Designing a Minibinder Against a DUF2299 Domain Protein

The surface that the binder covers is a sheet of strands and its bordering loops, where nonpolar side chains lie among polar and charged ones. It belongs to a DUF2299 domain-containing protein from Sulfolobaceae. All structures and binding effects described here are computed, and none has been measured.

Target sequence: MNDEEIEKIMKDLGLMIRKPPEAKEYFHIATSPPQGFPVVDIIRINKDSPFYLVTMGILIHPNHKSAIGNMKEEERREFLGNLVEDLLKMSVDIAILPPNSEVPEIIQVSKIVYSEGLTANEFLDAYYTVRNAGIFVINRINRKFGNTASRRGTSSYV

Starting binder, 66 residues: RRLVREYETIMYFRRRGRRIVILTIFRVYYDEDTGEYYLEQTFYYDDGDQMVEIEVRGPYVDYRDQ

Modelled complex:
């Protein structure tokens, strides 16, 4: 699997492909279904990188940050603890920022796939694993606090 | 727009006994015209055996509606 084959497979799945303007990565596509949500990025950082990075960065909506911040400490710890515990079961790399914060702002889920001998099946497994983990986060937050009212905040912005 | 927060994280991987390190810088911008926040991520790849530092920067600007 190479850059061109990855792009073709994403298109063949019916995904929309954007190449972010002014991107400095050697290969970078942002993928989404036609409605624009969720967005998963596929990146090869430089020409000689031995891997692809499959990643979803989720910026938590200010209304949801406020809702989390207004929870009682015990309830908030349980909610965030259960979220992290469940994410750990999904075989993704997880970053929650700021680290050790009572109220997170960003949750990133990601996976690396090595390019040597990369098959379509291996790539797609990583892609769907990341996408499903991101959808899980978004759904957990929306079920707890309700959807945000802004159309502009629906893709990577919960 | 203005930068309002910045975070850093590091991912570690091993391949054939080599350590691969990806540094990610997260930048949160606030767009005063739209009132929306945007996330930008910049990735740096460091191959631990060769100490290759290549700055890769991509605008993860959230373009949800045009």
């Amino acid at each position: 699997m190479n850059d061109e084959e990855i792009e073709k497979i994403m298109k063949d799945l019916g995904l929309m492909i954007r190449k972010p303007p002014e991107a400095k990565e050697y290969f970078h596509i942002a993928t989404s279904p036609p409605q624009g949500f969720p967005v998963v990025d596929i990146i090869r950082i430089n020409k000689d990188s031995p891997f692809y990075l499959v990643t979803m960065g989720i910026l938590i909506h200010p209304n949801h940050k406020s809702a989390i911040g207004n929870m009682k400490e015990e309830e908030r710890r349980e909610f965030l603890g259960n979220l992290v515990e469940d994410l750990l079961k999904m075989s993704v790399d997880i970053a929650i920022l700021p680290p050790n914060s009572e109220v997170p702002e960003i949750i990133q889920v990601s996976k690396i796939v090595y390019s040597e001998g990369l098959t379509a099946n291996e790539f797609l497994d990583a892609y769907y694993t990341v996408r499903n983990a991101g959808i899980f986060v978004i759904n957990r937050i929306n079920r707890k606090f309700g959807n945000t009212a802004s159309r502009r905040g629906t893709s990577s912005y919960v | 727009r203005r930068l309002v927060r910045e975070y850093e994280t590091i991912m570690y991987f091993r391949r054939r006994g080599r350590r691969i390190v990806i540094l990610t810088i997260f930048r949160v911008y606030y767009d005063e015209d739209t009132g929306e926040y945007y996330l930008e991520q910049t990735f740096y790849y460091d191959d631990g055996d060769q100490m290759v530092e290549i700055e890769v920067r991509g605008p993860y600007v959230d373009y949800r509606d045009q």

The binder presents three strands to the target. Each step alters the working design, meaning the best one so far, and is compared with it.

Step 1. The predicted change in binding for R64L is a decrease. The binder's loop residue R64 has no lasting contact with the target, while the leucine grazes target D93 and the binder moves somewhat. Leucine is a poor partner for a carboxylate, but so faint a contact does not explain the loss. The substitution is dropped.

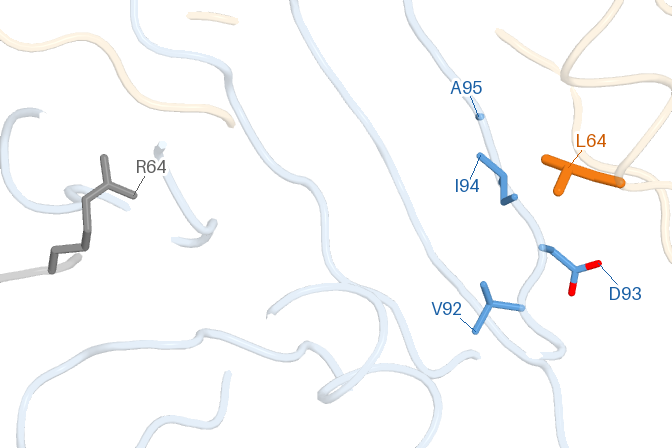
R64L near target D93 and I94, with the old binder overlaid on the new pose; in close-ups the old side chain is gray, the new one orange and target residues blue. Each close-up shows one of several predicted models, with close polar atoms joined by dashes; the discussion ignores those that don't recur across predictions.

Step 2. F43M produces much looser predicted binding than the working design. In the binder's third strand, F43 rests against target I43, I45, L53 and T55. With methionine, the binder cannot be placed reliably. This largely nonpolar patch probably needs a broad, rigid ring that a flexible chain cannot replace, and F43 stays.

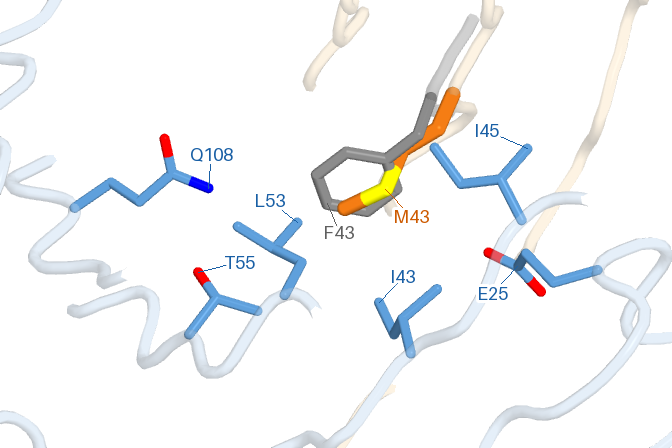
F43M with target I43, I45, L53 and T55.

Step 3. R64Q brings essentially no change in predicted binding. Neither side chain holds a contact with the target, although the binder adjusts and its R16 meets target Y114. Since glutamine is also uncharged, loss of charge alone is unlikely to explain step 1. The working design is unchanged.

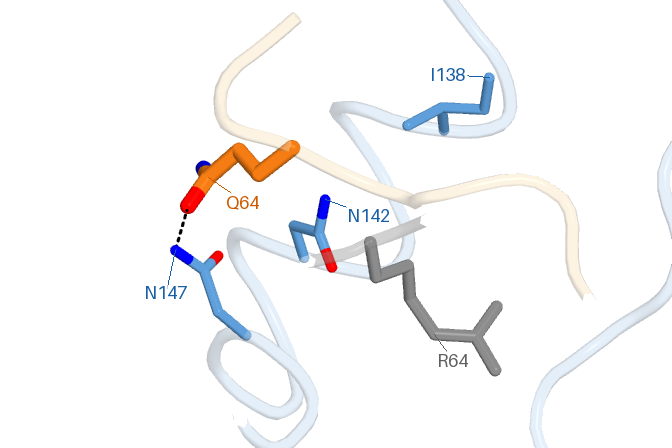
R64Q near target I138, N142 and N147, with the old binder overlaid on the new pose.

Step 4. With G58K, the binder is predicted to hold the target about as tightly as before. The pose moves, but neither glycine nor lysine at this loop position engages the target. The added charge apparently finds no partner, and it is not kept.

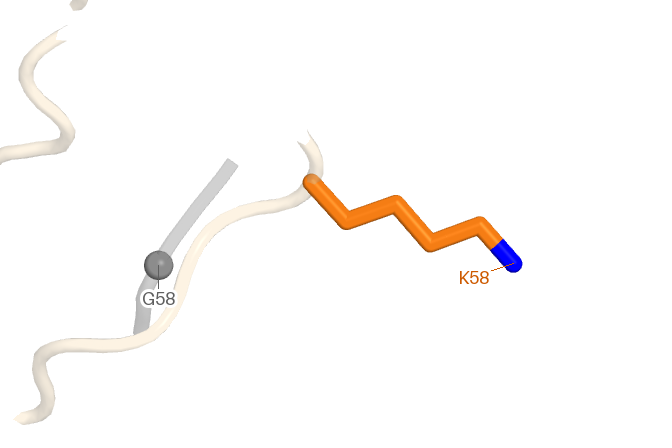
G58K, with the old binder overlaid on the new pose and no target residue near enough to draw.

Step 5. What V28L does to predicted binding is weaken it greatly. V28, in the binder's second strand, lies against target L59, and the leucine variant has no dependable binding geometry. Both residues are nonpolar, so shape is the likely issue: leucine reaches farther, and it lacks the beta branching that suits a strand. V28 stays.

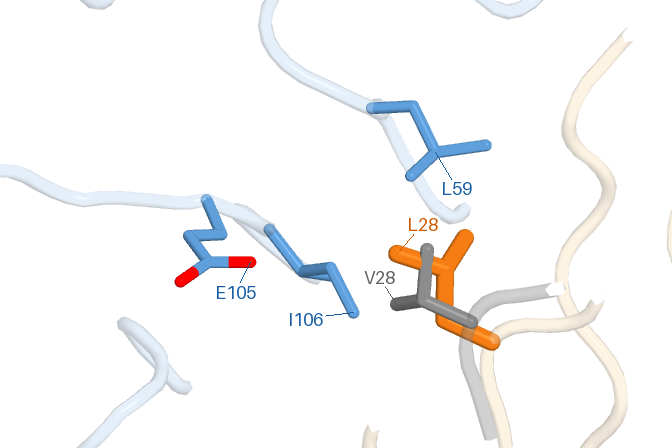
V28L with target L59, E105 and I106.

Step 6. For F13Y, R57Q, D62S and R64Y together, the predicted change in binding is negligible. Binder Y13 keeps the phenylalanine's contacts with target D93 and I112 and adds a hydrogen bond to D93. Among the previously unengaged loop positions, Y64 now leans on target D93, S62 brushes target I94, and Q57 remains free. Binder T9 also reaches target L97 in the adjusted pose. Extra contacts need not yield a net gain, and the set is left behind.

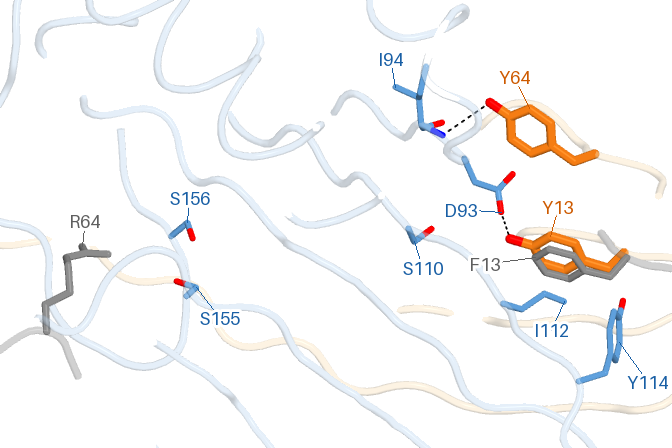
F13Y and R64Y with target residues including D93, I94 and I112.

Step 7. Q41R produces tighter predicted binding. In the binder's third strand, Q41 forms a hydrogen bond to target Q108. Arginine keeps that bond, adds another to target T55, lies against G57 and forms a salt bridge with the target's D41. Its length and positive charge plausibly let it satisfy this polar cluster more fully. As the binder resettles, its M11, I54 and V56 reach target D93, I45 and I43 respectively, while its Y37 leaves target Y157. Q41R enters the working design.

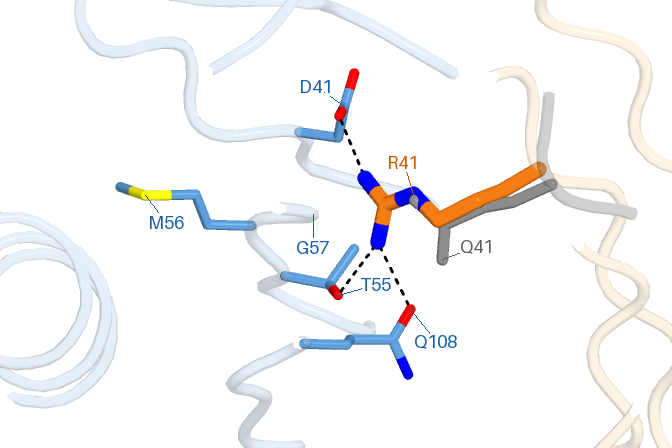
Q41R with target D41, T55, G57 and Q108.

Step 8. F13Y, I22L, F26Q and Y44W give a far worse predicted binder. Binder Y13 again bonds to target D93, L22 trades target I45 and F51 for L53, and W44 makes only a glancing contact with target I45. Binder Q26 still meets target L97 and I106, and now forms a hydrogen bond with Q108, which F26 simply lay against. Placing an amide against nonpolar residues may be costly, as may the altered packing at position 22, but neither effect is isolated. All four are discarded.

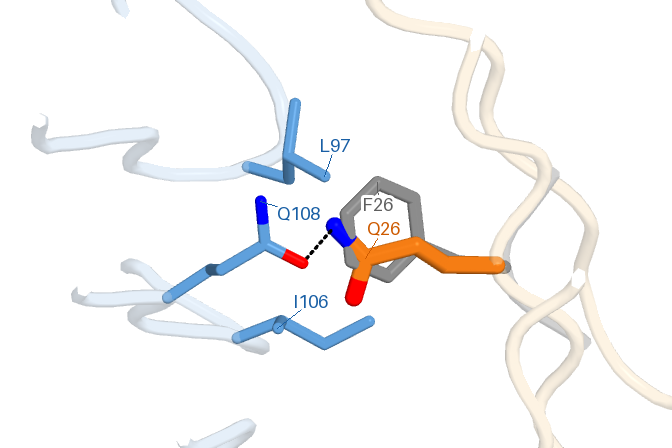
F26Q with target L97, I106 and Q108.

Step 9. When Y7G, R18T, F26M and R64L are evaluated, the result is a much looser predicted binder, with no reliable placement. Binder Y7 had covered target L97, P98 and I106 and bonded to E105, while F26 had met L97, I106 and Q108. The two loop arginines had barely reached the target. Removing both rings from one patch is a plausible cause, although R64L was also unfavorable alone. The working design stands.

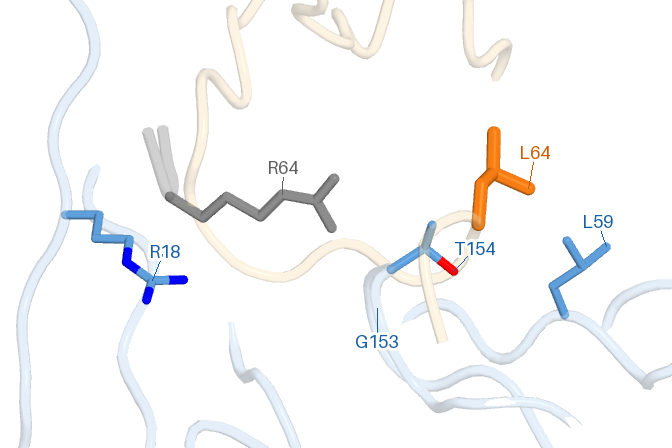
R64L near target R18, L59, G153 and T154, with the variant overlaid on the earlier design's pose.

Step 10. R16M, Y37L, F43Y and Y60V leave predicted binding about as it is. Binder Y43 preserves the ring's contacts with target I43, I45, L53 and T55, consistent with the inference from step 2. It also bonds to target Q108, while binder R41 loses its hydrogen bonds to Q108 and T55, so gains and losses may offset. Binder L37 still meets target P62, M16 loses target Y114, and V60 exchanges target A30 and V39 for light contact with R152 and G153. None is carried forward.

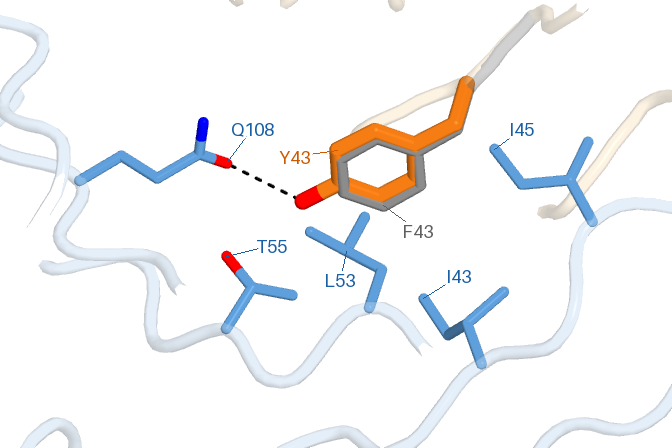
F43Y with target I43, I45, L53, T55 and Q108.

Step 11. The predicted change in binding for T42E is close to none. Binder T42, in the third strand, has no regular partner, whereas glutamate forms a salt bridge with target K24. The binder gains backbone hydrogen bonds involving target E25 and I112, but its I54 and V56 lose target I45 and I43. Those losses, or the cost of drawing charges out of water, may cancel the benefit. The substitution is not adopted here.

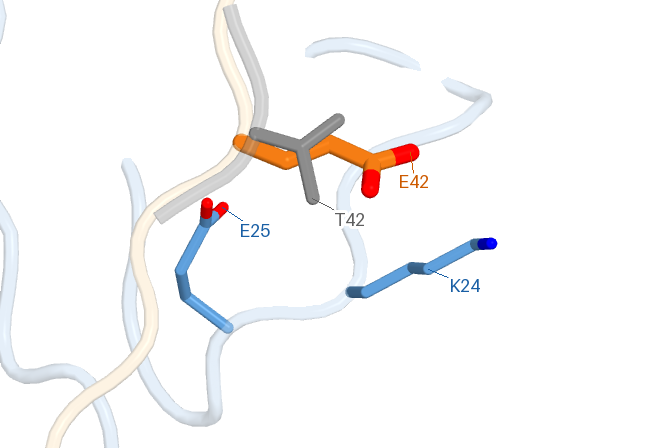
T42E with target K24 and E25.

Step 12. Y45V produces roughly equivalent predicted binding. Valine keeps the tyrosine's contacts with target I45 and F51 but no longer reaches P50, and binder M11 loses target L53. A small nonpolar group seems sufficient at this third-strand position, though it offers no advantage. Y45 remains.

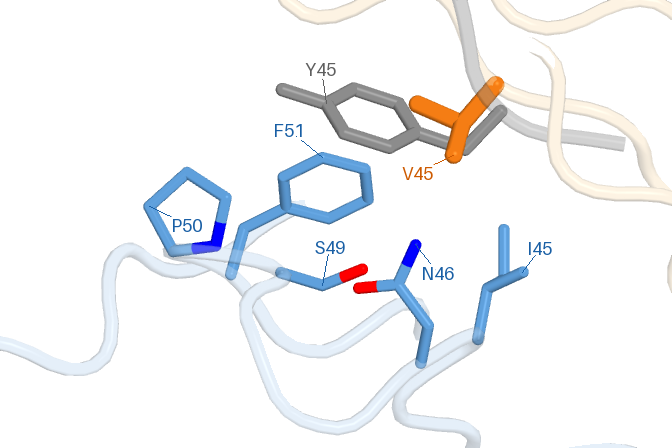
Y45V with target I45, P50 and F51.

Step 13. I54M makes no appreciable difference to predicted binding. From the binder's helix, I54 touches target I45 and N46. Methionine gives up these contacts, and binder V56 separates from target I43. This suggests that the helix contributes little to the gain in step 7. I54 is retained.

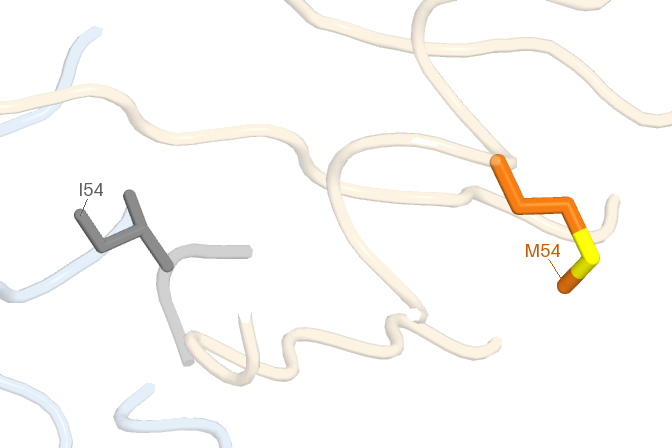
I54M, with the old binder overlaid on the new pose and no target residue near enough to draw.

Step 14. With Y7E, Y37D, R41D and F43L, the binder is predicted to bind more loosely, and in a different pose. Binder E7 now sits by target I45, bonding to N46 and S49 near the like-charged D48. Binder D37 and D41 make no lasting contacts, and L43 only skims target A95 and Q108. Three rings are gone, and an acid replaces the arginine that paired with target D41. Any of these changes could undermine the original arrangement, and the set is rejected.

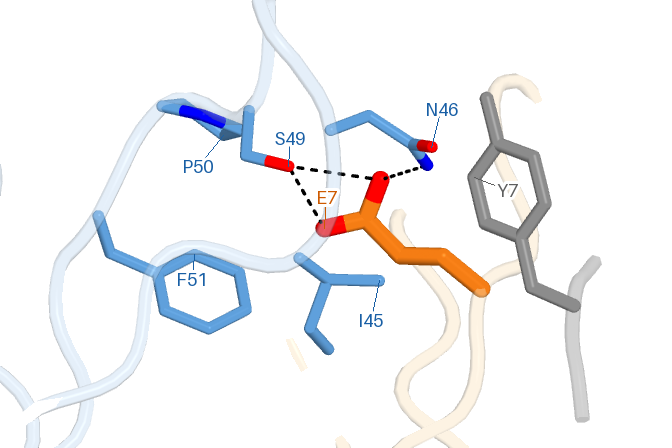
Y7E with target I45, N46 and S49, with the old binder overlaid on the new pose.

Step 15. E36W, R41K, I54L and Y60R weaken predicted binding severely, leaving no trustworthy pose. Lysine keeps the charge of binder R41 but may not reproduce its reach across target D41, T55 and Q108. The other substitutions alter binder E36 near target R151, I54 against target I45 and N46, and Y60 against target A30 and V39. The loss cannot be assigned to lysine alone, and all four are dropped.

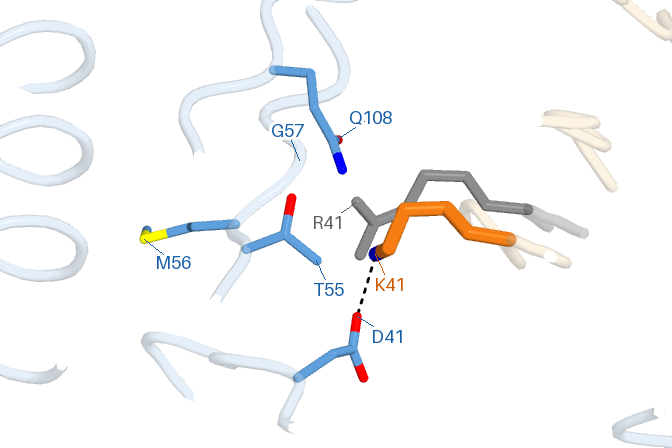
R41K with target D41, T55, G57 and Q108.

Step 16. For E8R, M11Q, R15P and T42E together, the predicted change in binding is an increase. In the binder's first strand, Q11 replaces methionine's contacts with target L53 and D93 by a hydrogen bond to the backbone of I94. Binder P15 meets target I112 as well as the Y114 that arginine touched, and may stiffen its loop. Binder E42 lies against target K24, while R8, like E8, has no steady partner. Elsewhere, binder R1 pairs with target E22 and T9 reaches target L97, as the I54 and V56 contacts lapse. T42E alone was neutral, so the gain probably involves the other substitutions. All four join the working design.

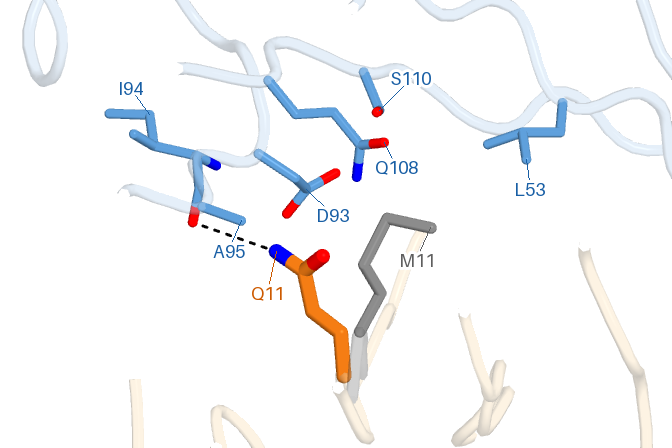
M11Q with target L53, D93 and I94.

Step 17. R5F, F26V, E42L and V61I produce much looser predicted binding, and the binder's position becomes uncertain. The set removes the side chains through which binder R5 pairs with target E105 and E42 meets target K24. It also shrinks F26, which covered target L97, I106 and Q108, and enlarges V61 beside target L97 and P99. Lost charge pairing and poorer packing are both plausible causes. None is kept.

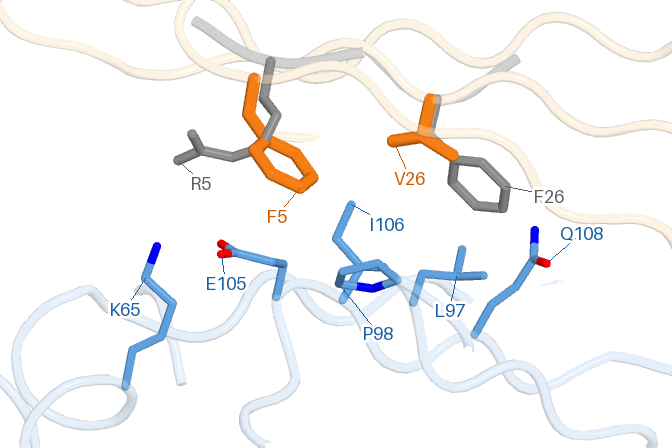
R5F and F26V with target K65, L97, E105, I106 and Q108.

The best design overall is that of step 16, carrying E8R, M11Q, R15P, Q41R and T42E. It is predicted to bind far better than the starting binder, and its modelled interface is well defined.

Final sequence: RRLVREYRTIQYFRPRGRRIVILTIFRVYYDEDTGEYYLEREFYYDDGDQMVEIEVRGPYVDYRDQ

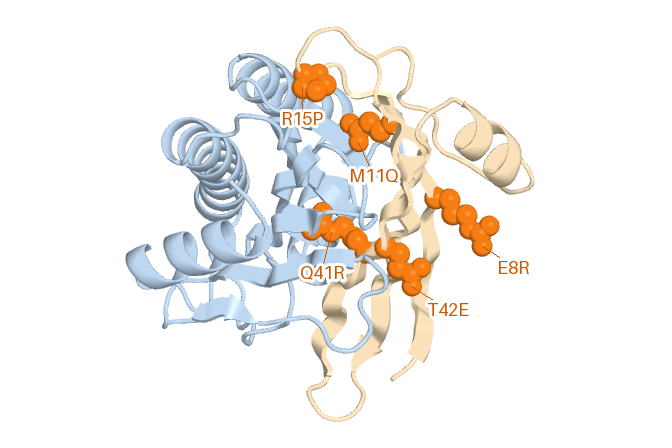
The final complex, with the target pale blue, the binder pale orange and side chains that differ from the start as orange spheres.

Against this target, the predictions favor an aromatic ring at binder position 43 over target I43, I45, L53 and T55, a compact valine at 28 against target L59, and arginine at 41 to engage target D41, T55 and Q108. Single substitutions support each choice. They also favor keeping binder Y7 and F26 over target L97 and I106, and adopting Q11 and P15 with R8 and E42, although this evidence comes from grouped changes. Binder positions 45, 54 and 58 tolerate the replacements tried. The changes to avoid are methionine at 43, leucine at 28 or 64, and combinations that strip away the interface rings or replace R41.